# Mutations in a minibinder against a Spirochaetales protein

The target is the large polyvalent protein-associated domain-containing protein from a Spirochaetales bacterium.

Target sequence: MNIKHKAYIINNSAYLYLLDFEDNYDYTFYTDNYLVMDTGRIAKEQYSFDEALSEVLKKHYLKPENIVALSAEGTQELINHVDDYELVNIL

Starting binder sequence: NEEPPDLTDEEQEKLFEWQQKAANQVAKDIKEKGGLDEEELEELKKEIVEEFKKENPDIDDEVVEKMAERIVENITRNFERIREKRKKKQ

All structures and binding effects described here come from computation rather than measurement.

## The edges of the interface

With N24M+K31F, the binder is predicted to form its complex less readily than the starting design, which remains the running best. In binder helix 1, Asn24 and Lys31 hydrogen-bond to target Asn33 and Asn89, respectively. Their replacements instead rest against target Ile90, Leu87 and Leu91, and binder Arg81 loses its salt bridge to target Glu86. The added nonpolar contact apparently does not repay the lost polar interactions.

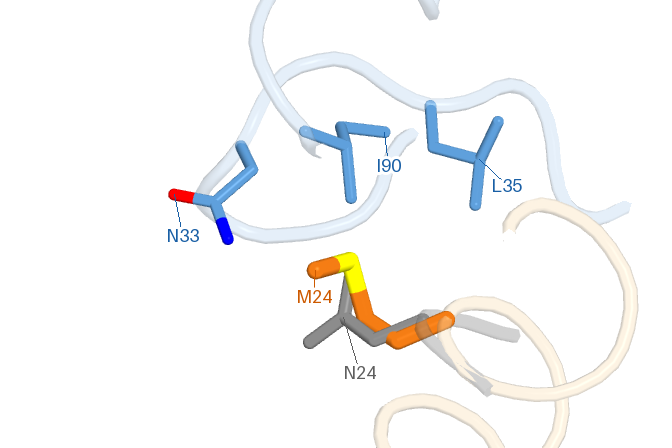
N24M near target Asn33, Leu35 and Ile90, with the old side chain gray, the new one orange and target residues blue. Each close-up shows one of several predicted models, with close polar atoms joined by dashes; some don't hold up in repeat predictions, and the text doesn't count them.

In the P4L+R81K design, modelled binding is about as strong as in the running best, and neither mutation is kept. Leucine replaces proline against target Tyr61 in the binder's opening loop, while lysine in helix 3 preserves the salt bridge to target Glu86.

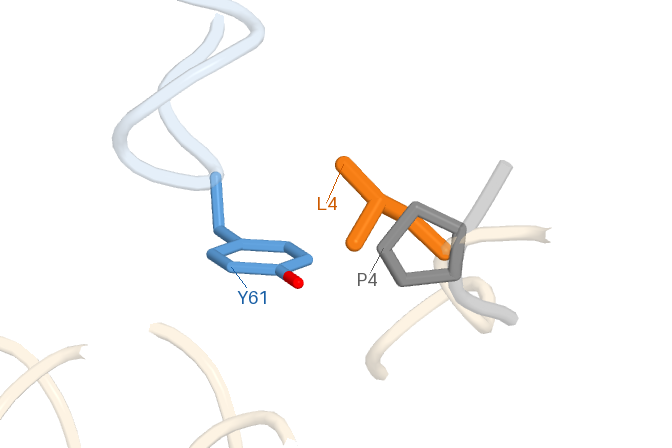
P4L beside target Tyr61.

## The central face of helices 1 and 3

With Q20M+R70N, predicted engagement with the target intensifies, and this design becomes the running best. Binder Gln20 hydrogen-bonds to target Ser13 and the Asp32 backbone; methionine gives up those bonds and settles against target Ala14, Phe29, Thr31 and Met37, a largely nonpolar patch suited to its flexible, hydrophobic chain. In helix 3, asparagine removes a positive charge close to target Lys59 and hydrogen-bonds to target Asp38. Better burial, reduced repulsion or both could explain the gain.

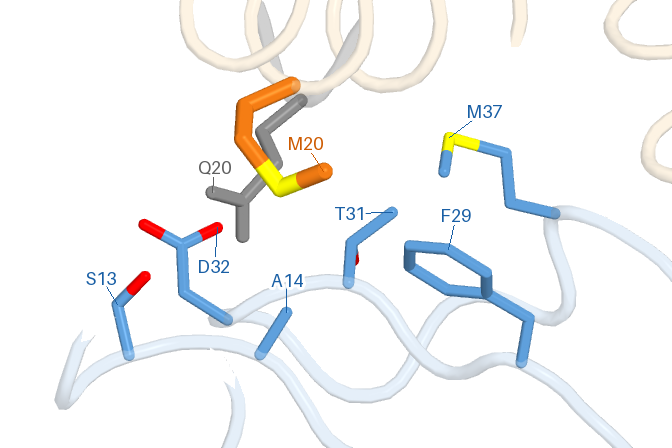
Q20M among target Ser13, Ala14, Phe29, Thr31, Asp32 and Met37.

The computed affinity of the I71F+K85Q design falls sharply, so it is set aside. In binder helix 3, phenylalanine meets target Met37 as isoleucine does, but glutamine forfeits Lys85's salt bridge to target Glu86. Binder Asn70 also loses its bond to target Asp38. The ring may crowd the central face, although its effect cannot be separated from the lost charge.

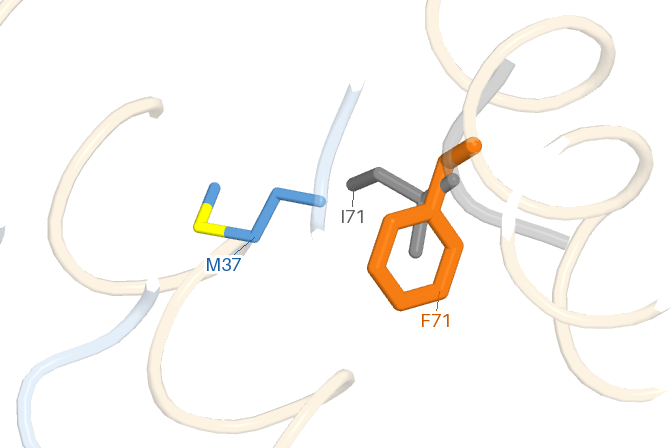
I71F beside target Met37.

F16Y+N78F is predicted to be an affinity-neutral change and is not carried forward. Binder Tyr16 retains phenylalanine's contacts with target Ile10, Asn11 and Ala14 and adds hydrogen bonds, including one to target Ser13. Binder Phe78 extends asparagine's contact with target Val36 to Leu35, Tyr85 and Glu86. The extra contacts bring no evident benefit.

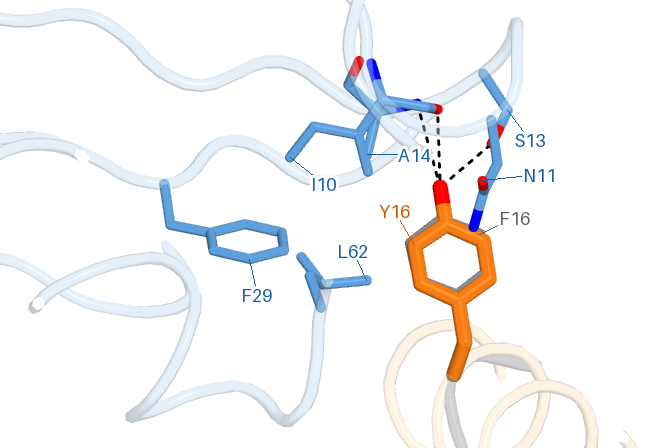
F16Y among target Ile10, Asn11, Ser13, Ala14, Phe29 and Leu62.

## Around target Tyr61 and the target's C-terminus

For V63Y+R86K, predicted affinity is compromised, and the running best stands. At the start of binder helix 3, tyrosine takes over valine's contact with target Tyr61, while binder Met67 loses its own contact with that ring, possibly through crowding. Binder position 86 only grazes the target's C-terminal region with either side chain.

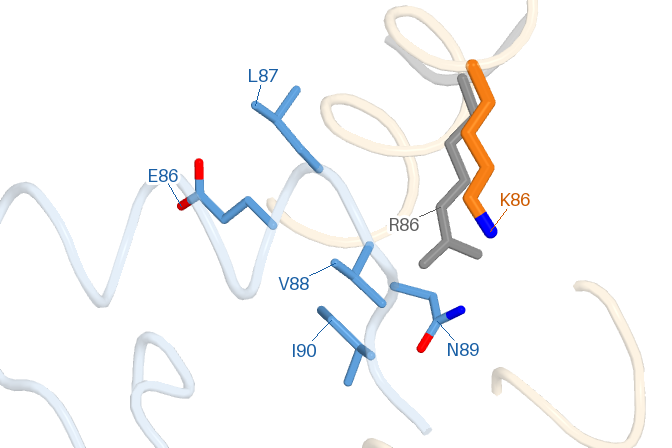
R86K near target Glu86, Leu87, Val88, Asn89 and Ile90.

If the binder takes M20T+K31H, its complex is expected to form far less readily, and the pair is dropped. Of binder Met20's partners, the short, polar threonine reaches only target Thr31, leaving Ala14, Phe29 and Met37. Binder His31 lies against target Leu91, which lysine only brushes. Lost nonpolar packing at position 20 is a plausible cause, but the two mutations are not tested separately.

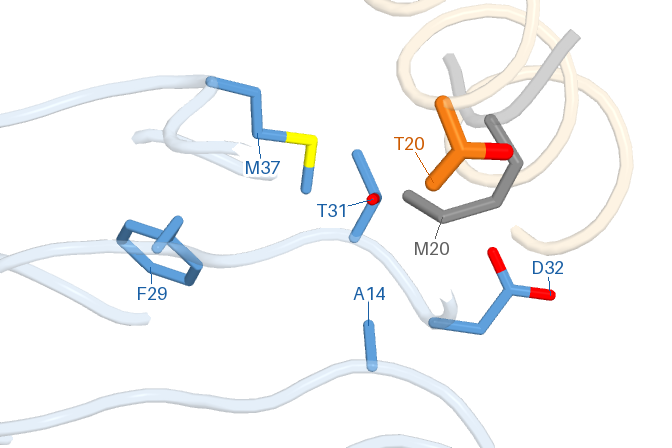
M20T near target Ala14, Phe29, Thr31, Asp32 and Met37.

In the Q12W+F79M design, predicted binding is weaker than in the running best, which is retained. Binder Gln12 in helix 1 hydrogen-bonds to the backbone of target Tyr61; tryptophan instead spreads over target Tyr61, Leu62 and Lys63, and binder Leu7 loses contact with Tyr61. Binder Met79 keeps phenylalanine's contact with target Ile90. The bulky indole may disturb the packing around the target's tyrosine.

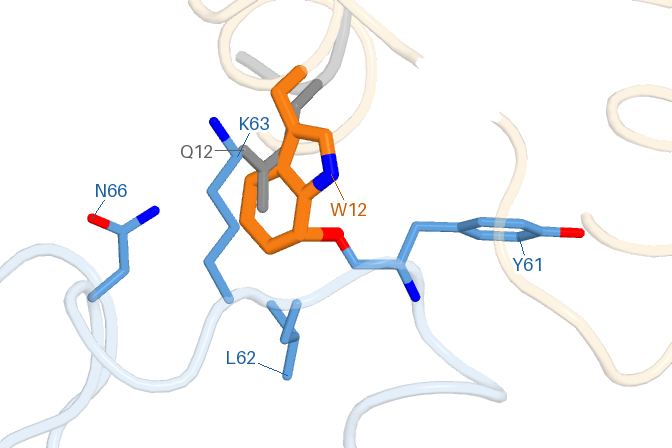
Q12W beside target Tyr61, Leu62, Lys63 and Asn66.

With V63F+R77E, modelled engagement fades, and neither mutation is adopted. Binder Phe63 still meets target Tyr61, but binder Met67, Asn70 and Asn74 lose contacts with target His60 or Asp38. Glutamate at binder position 77 gives up arginine's marginal contact with target Thr39. Both designs with an aromatic residue at 63 fare worse, suggesting that compact valine fits better.

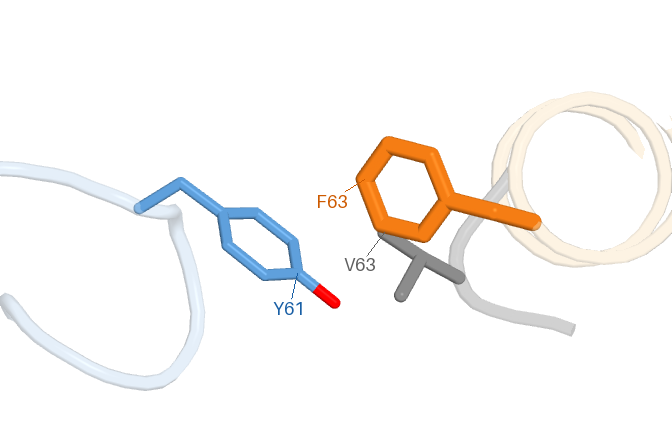
V63F beside target Tyr61.

The predicted affinity of the D9N+R86K design is maintained, leaving the running best unchanged. Binder Asn9 hydrogen-bonds to target Lys63, which aspartate scarcely reaches, and binder Lys86 now lies against target Leu91. Because R86K is tolerated here, V63Y is the likelier cause of the earlier V63Y+R86K decline.

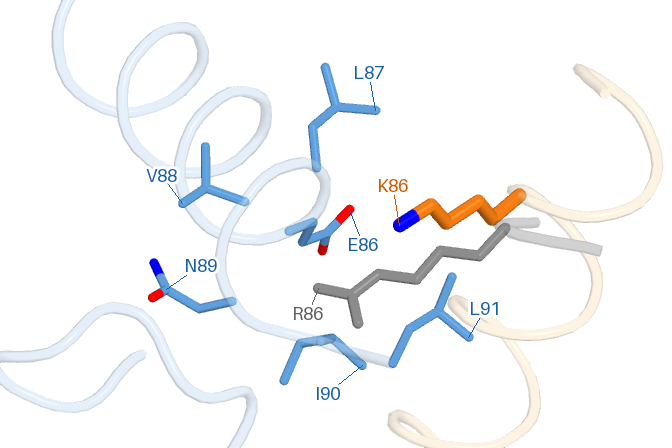
R86K near the target stretch from Glu86 to Leu91.

K31L+K89V is computed to be an affinity-reducing change and is discarded. Binder Leu31 packs against target Leu91, whereas lysine only skims the target's last residues. At the end of binder helix 3, valine loses a faint contact with target Leu87. These contacts explain little, but phenylalanine, histidine and leucine at 31 all appear in weaker designs. Lysine's charge may suit the nearby C-terminal carboxylate of the target.

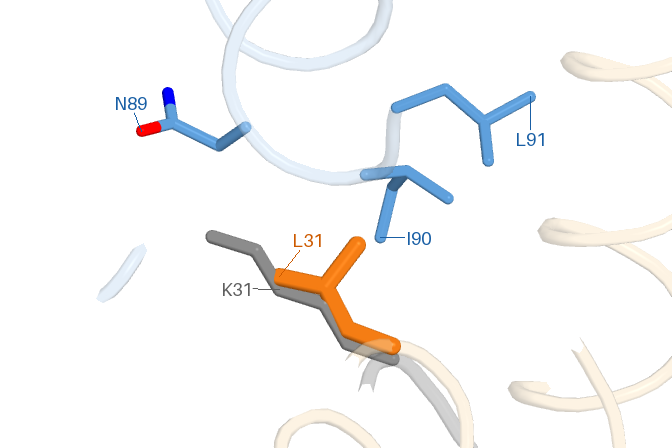
K31L beside target Asn89, Ile90 and Leu91.

## Helix 3 and the opening loop

For N70D+K89A, predicted affinity is essentially unaltered, and the running best stays. Binder Asp70 loses asparagine's hydrogen bond to target Asp38 and only brushes target Met37, while binder Ala89 makes no lasting contact. The bond to Asp38 therefore seems dispensable. If position 70 contributes to the earlier gain, removal of arginine is the likelier reason.

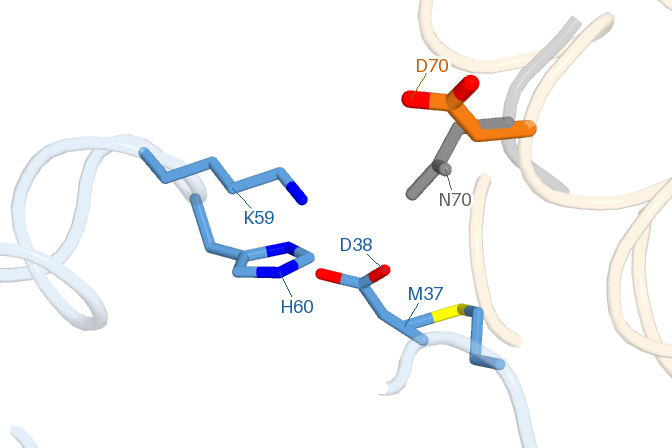
N70D near target Met37, Asp38, Lys59 and His60.

With P4Y+N78Q, the complex is predicted to form more readily, making this design the running best. Binder Asn78 contacts only target Val36. Glutamine, one methylene longer, hydrogen-bonds to target Glu86 and the backbones of Tyr34 and Val36, while packing against Leu35 and Val36. In the binder's opening loop, Tyr4 keeps proline's contact with target Lys58 but leaves Tyr61. Binder Lys31 also regains its bond to target Asn89.

Phenylalanine at 78 brings no gain in its design, so the amide's fit to the target's loop backbone is an attractive explanation, although P4Y may contribute.

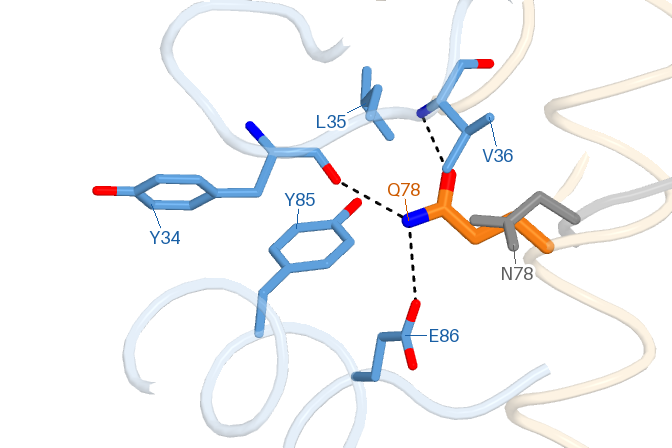
N78Q among target Tyr34, Leu35, Val36, Tyr85 and Glu86.

## The flanks of the binding face

In the D9N+D60P design, computed binding is about as strong as in the running best, so it goes no further. Binder position 9 remains at the fringe of target Lys63, and position 60, in a binder loop, has no stable target contact before or after.

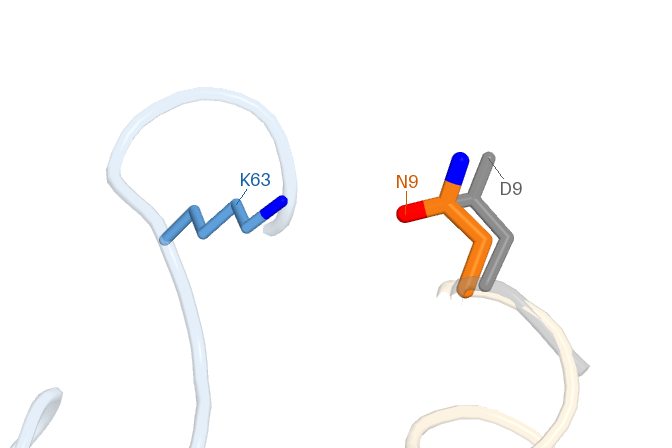
D9N near target Lys63.

With Q12S+R81W, predicted engagement remains steady, and the mutations are not retained. Binder Ser12 hydrogen-bonds to the backbone of target Tyr61, which glutamine only grazes in this background. Binder Trp81 gives up arginine's slight contacts with target Val36 and Glu86. A small polar residue at 12 appears to be tolerated.

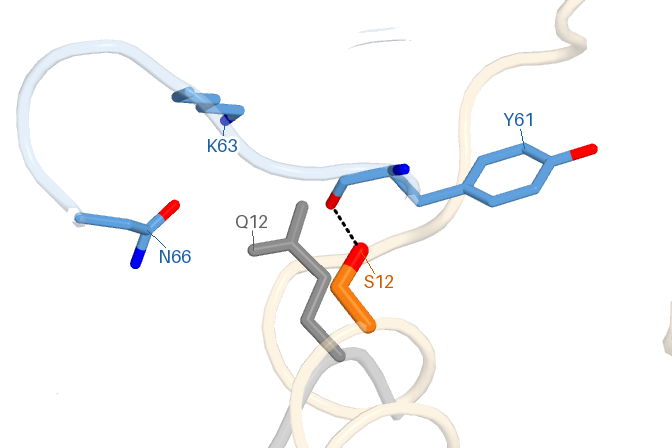
Q12S near target Tyr61, Lys63 and Asn66.

The A27I+K89R design maintains its modelled affinity and does not replace the running best. In binder helix 1, isoleucine meets target Leu35 just as alanine does, while nearby binder Ile30 and Lys31 lose contacts with target Leu91 and Asn89. Binder Arg89, like lysine, hardly reaches target Leu87. Extra bulk at 27 finds no new partner.

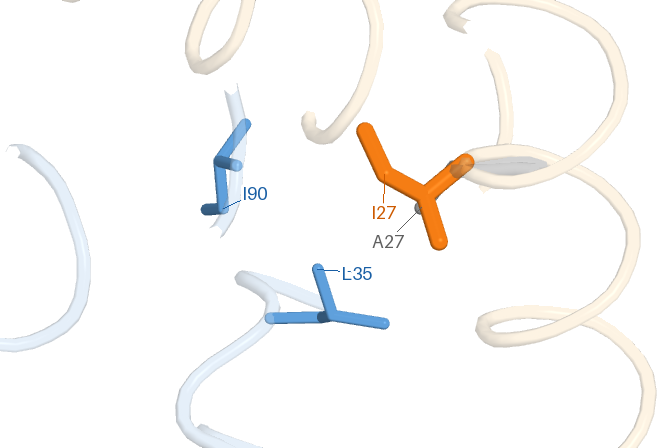
A27I near target Leu35 and Ile90.

F79L+I82M is expected to be affinity-neutral and is not kept. In binder helix 3, Leu79 retains phenylalanine's contact with target Leu91 but loses Leu35. Met82 extends isoleucine's contact with target Glu86 to Tyr85 and Asn89. The changes may offset each other, or both may matter little.

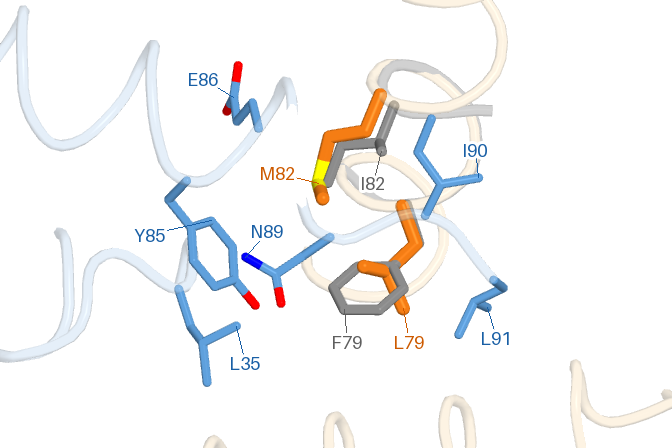
F79L and I82M near target Leu35, Tyr85, Glu86, Asn89, Ile90 and Leu91.

For L15Y+F16Q, predicted affinity is essentially unaltered, and the running best holds. Binder Tyr15 replaces leucine against target Tyr61. Binder Gln16 exchanges phenylalanine's packing against target Ile10, Asn11 and Ala14 for a hydrogen bond to Asn11, which binder Gln12 now also bonds. Polar contacts may compensate for the missing ring.

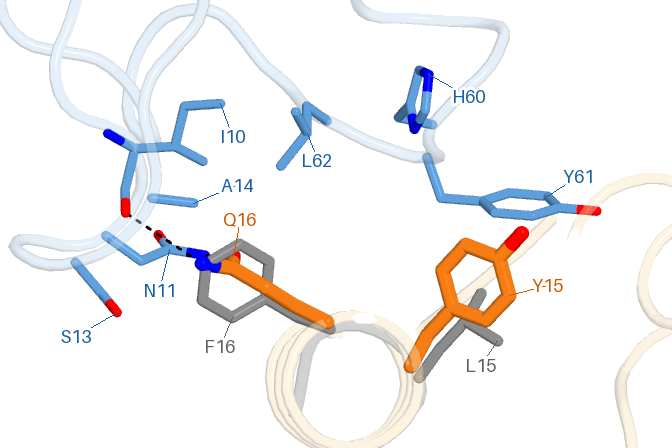
L15Y and F16Q near target Ile10, Asn11, Ser13, Ala14, His60, Tyr61 and Leu62.

With D9E+I82F, the complex is predicted to form about as readily, and the pair is not adopted. Binder Glu9 loses a marginal contact with target Lys63. Binder Phe82 leaves target Glu86 and only skims target Val82. Neither original contact appears critical.

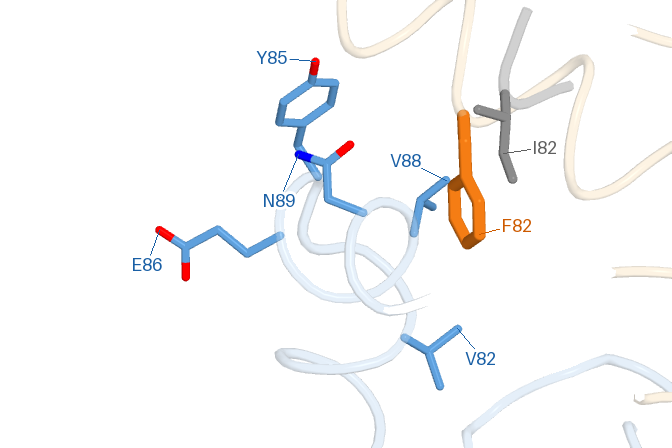
I82F near target Val82, Tyr85, Glu86, Val88 and Asn89.

## The binder and its target surface

The best design overall carries P4Y+Q20M+R70N+N78Q. Its predicted binding is far better than that of the starting design, and its interface is modelled with confidence.

Final binder sequence: NEEYPDLTDEEQEKLFEWQMKAANQVAKDIKEKGGLDEEELEELKKEIVEEFKKENPDIDDEVVEKMAENIVENITRQFERIREKRKKKQ

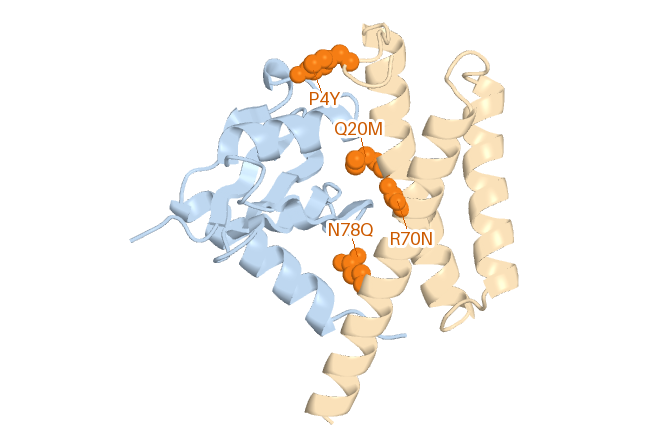
The final complex, with the target pale blue, the binder pale orange and side chains that differ from the start as orange spheres.

The predictions favor a nonpolar center supported by well-placed polar groups, with the caution that every mutation is tested in a pair. Binder position 20 appears to need a long hydrophobic side chain such as methionine against target Ala14, Thr31 and Met37. Position 78 favors glutamine, which reaches the backbone of the target's Tyr34–Val36 loop and Glu86. Binder position 70, near target Lys59, accepts asparagine or aspartate, and arginine there seems best avoided.

Around this center, binder Ala23, Ala27, Ile75 and Phe79 cover target Leu35, while binder Leu7, Leu15, Val63 and Met67 gather around target Tyr61. The predictions also favor keeping binder Asn24 for target Asn33, Lys31 for the target's C-terminus and Lys85 for target Glu86. Binder Tyr4 lies against target Lys58, though its own contribution is unresolved, and positions 9, 16, 81 and 82 tolerate varied side chains.

The predictions disfavor designs with a short polar residue at binder position 20, bulky rings at 12, 63 or 71, or uncharged replacements for Lys31 or Lys85. Added contact alone does not reliably improve modelled binding to this target.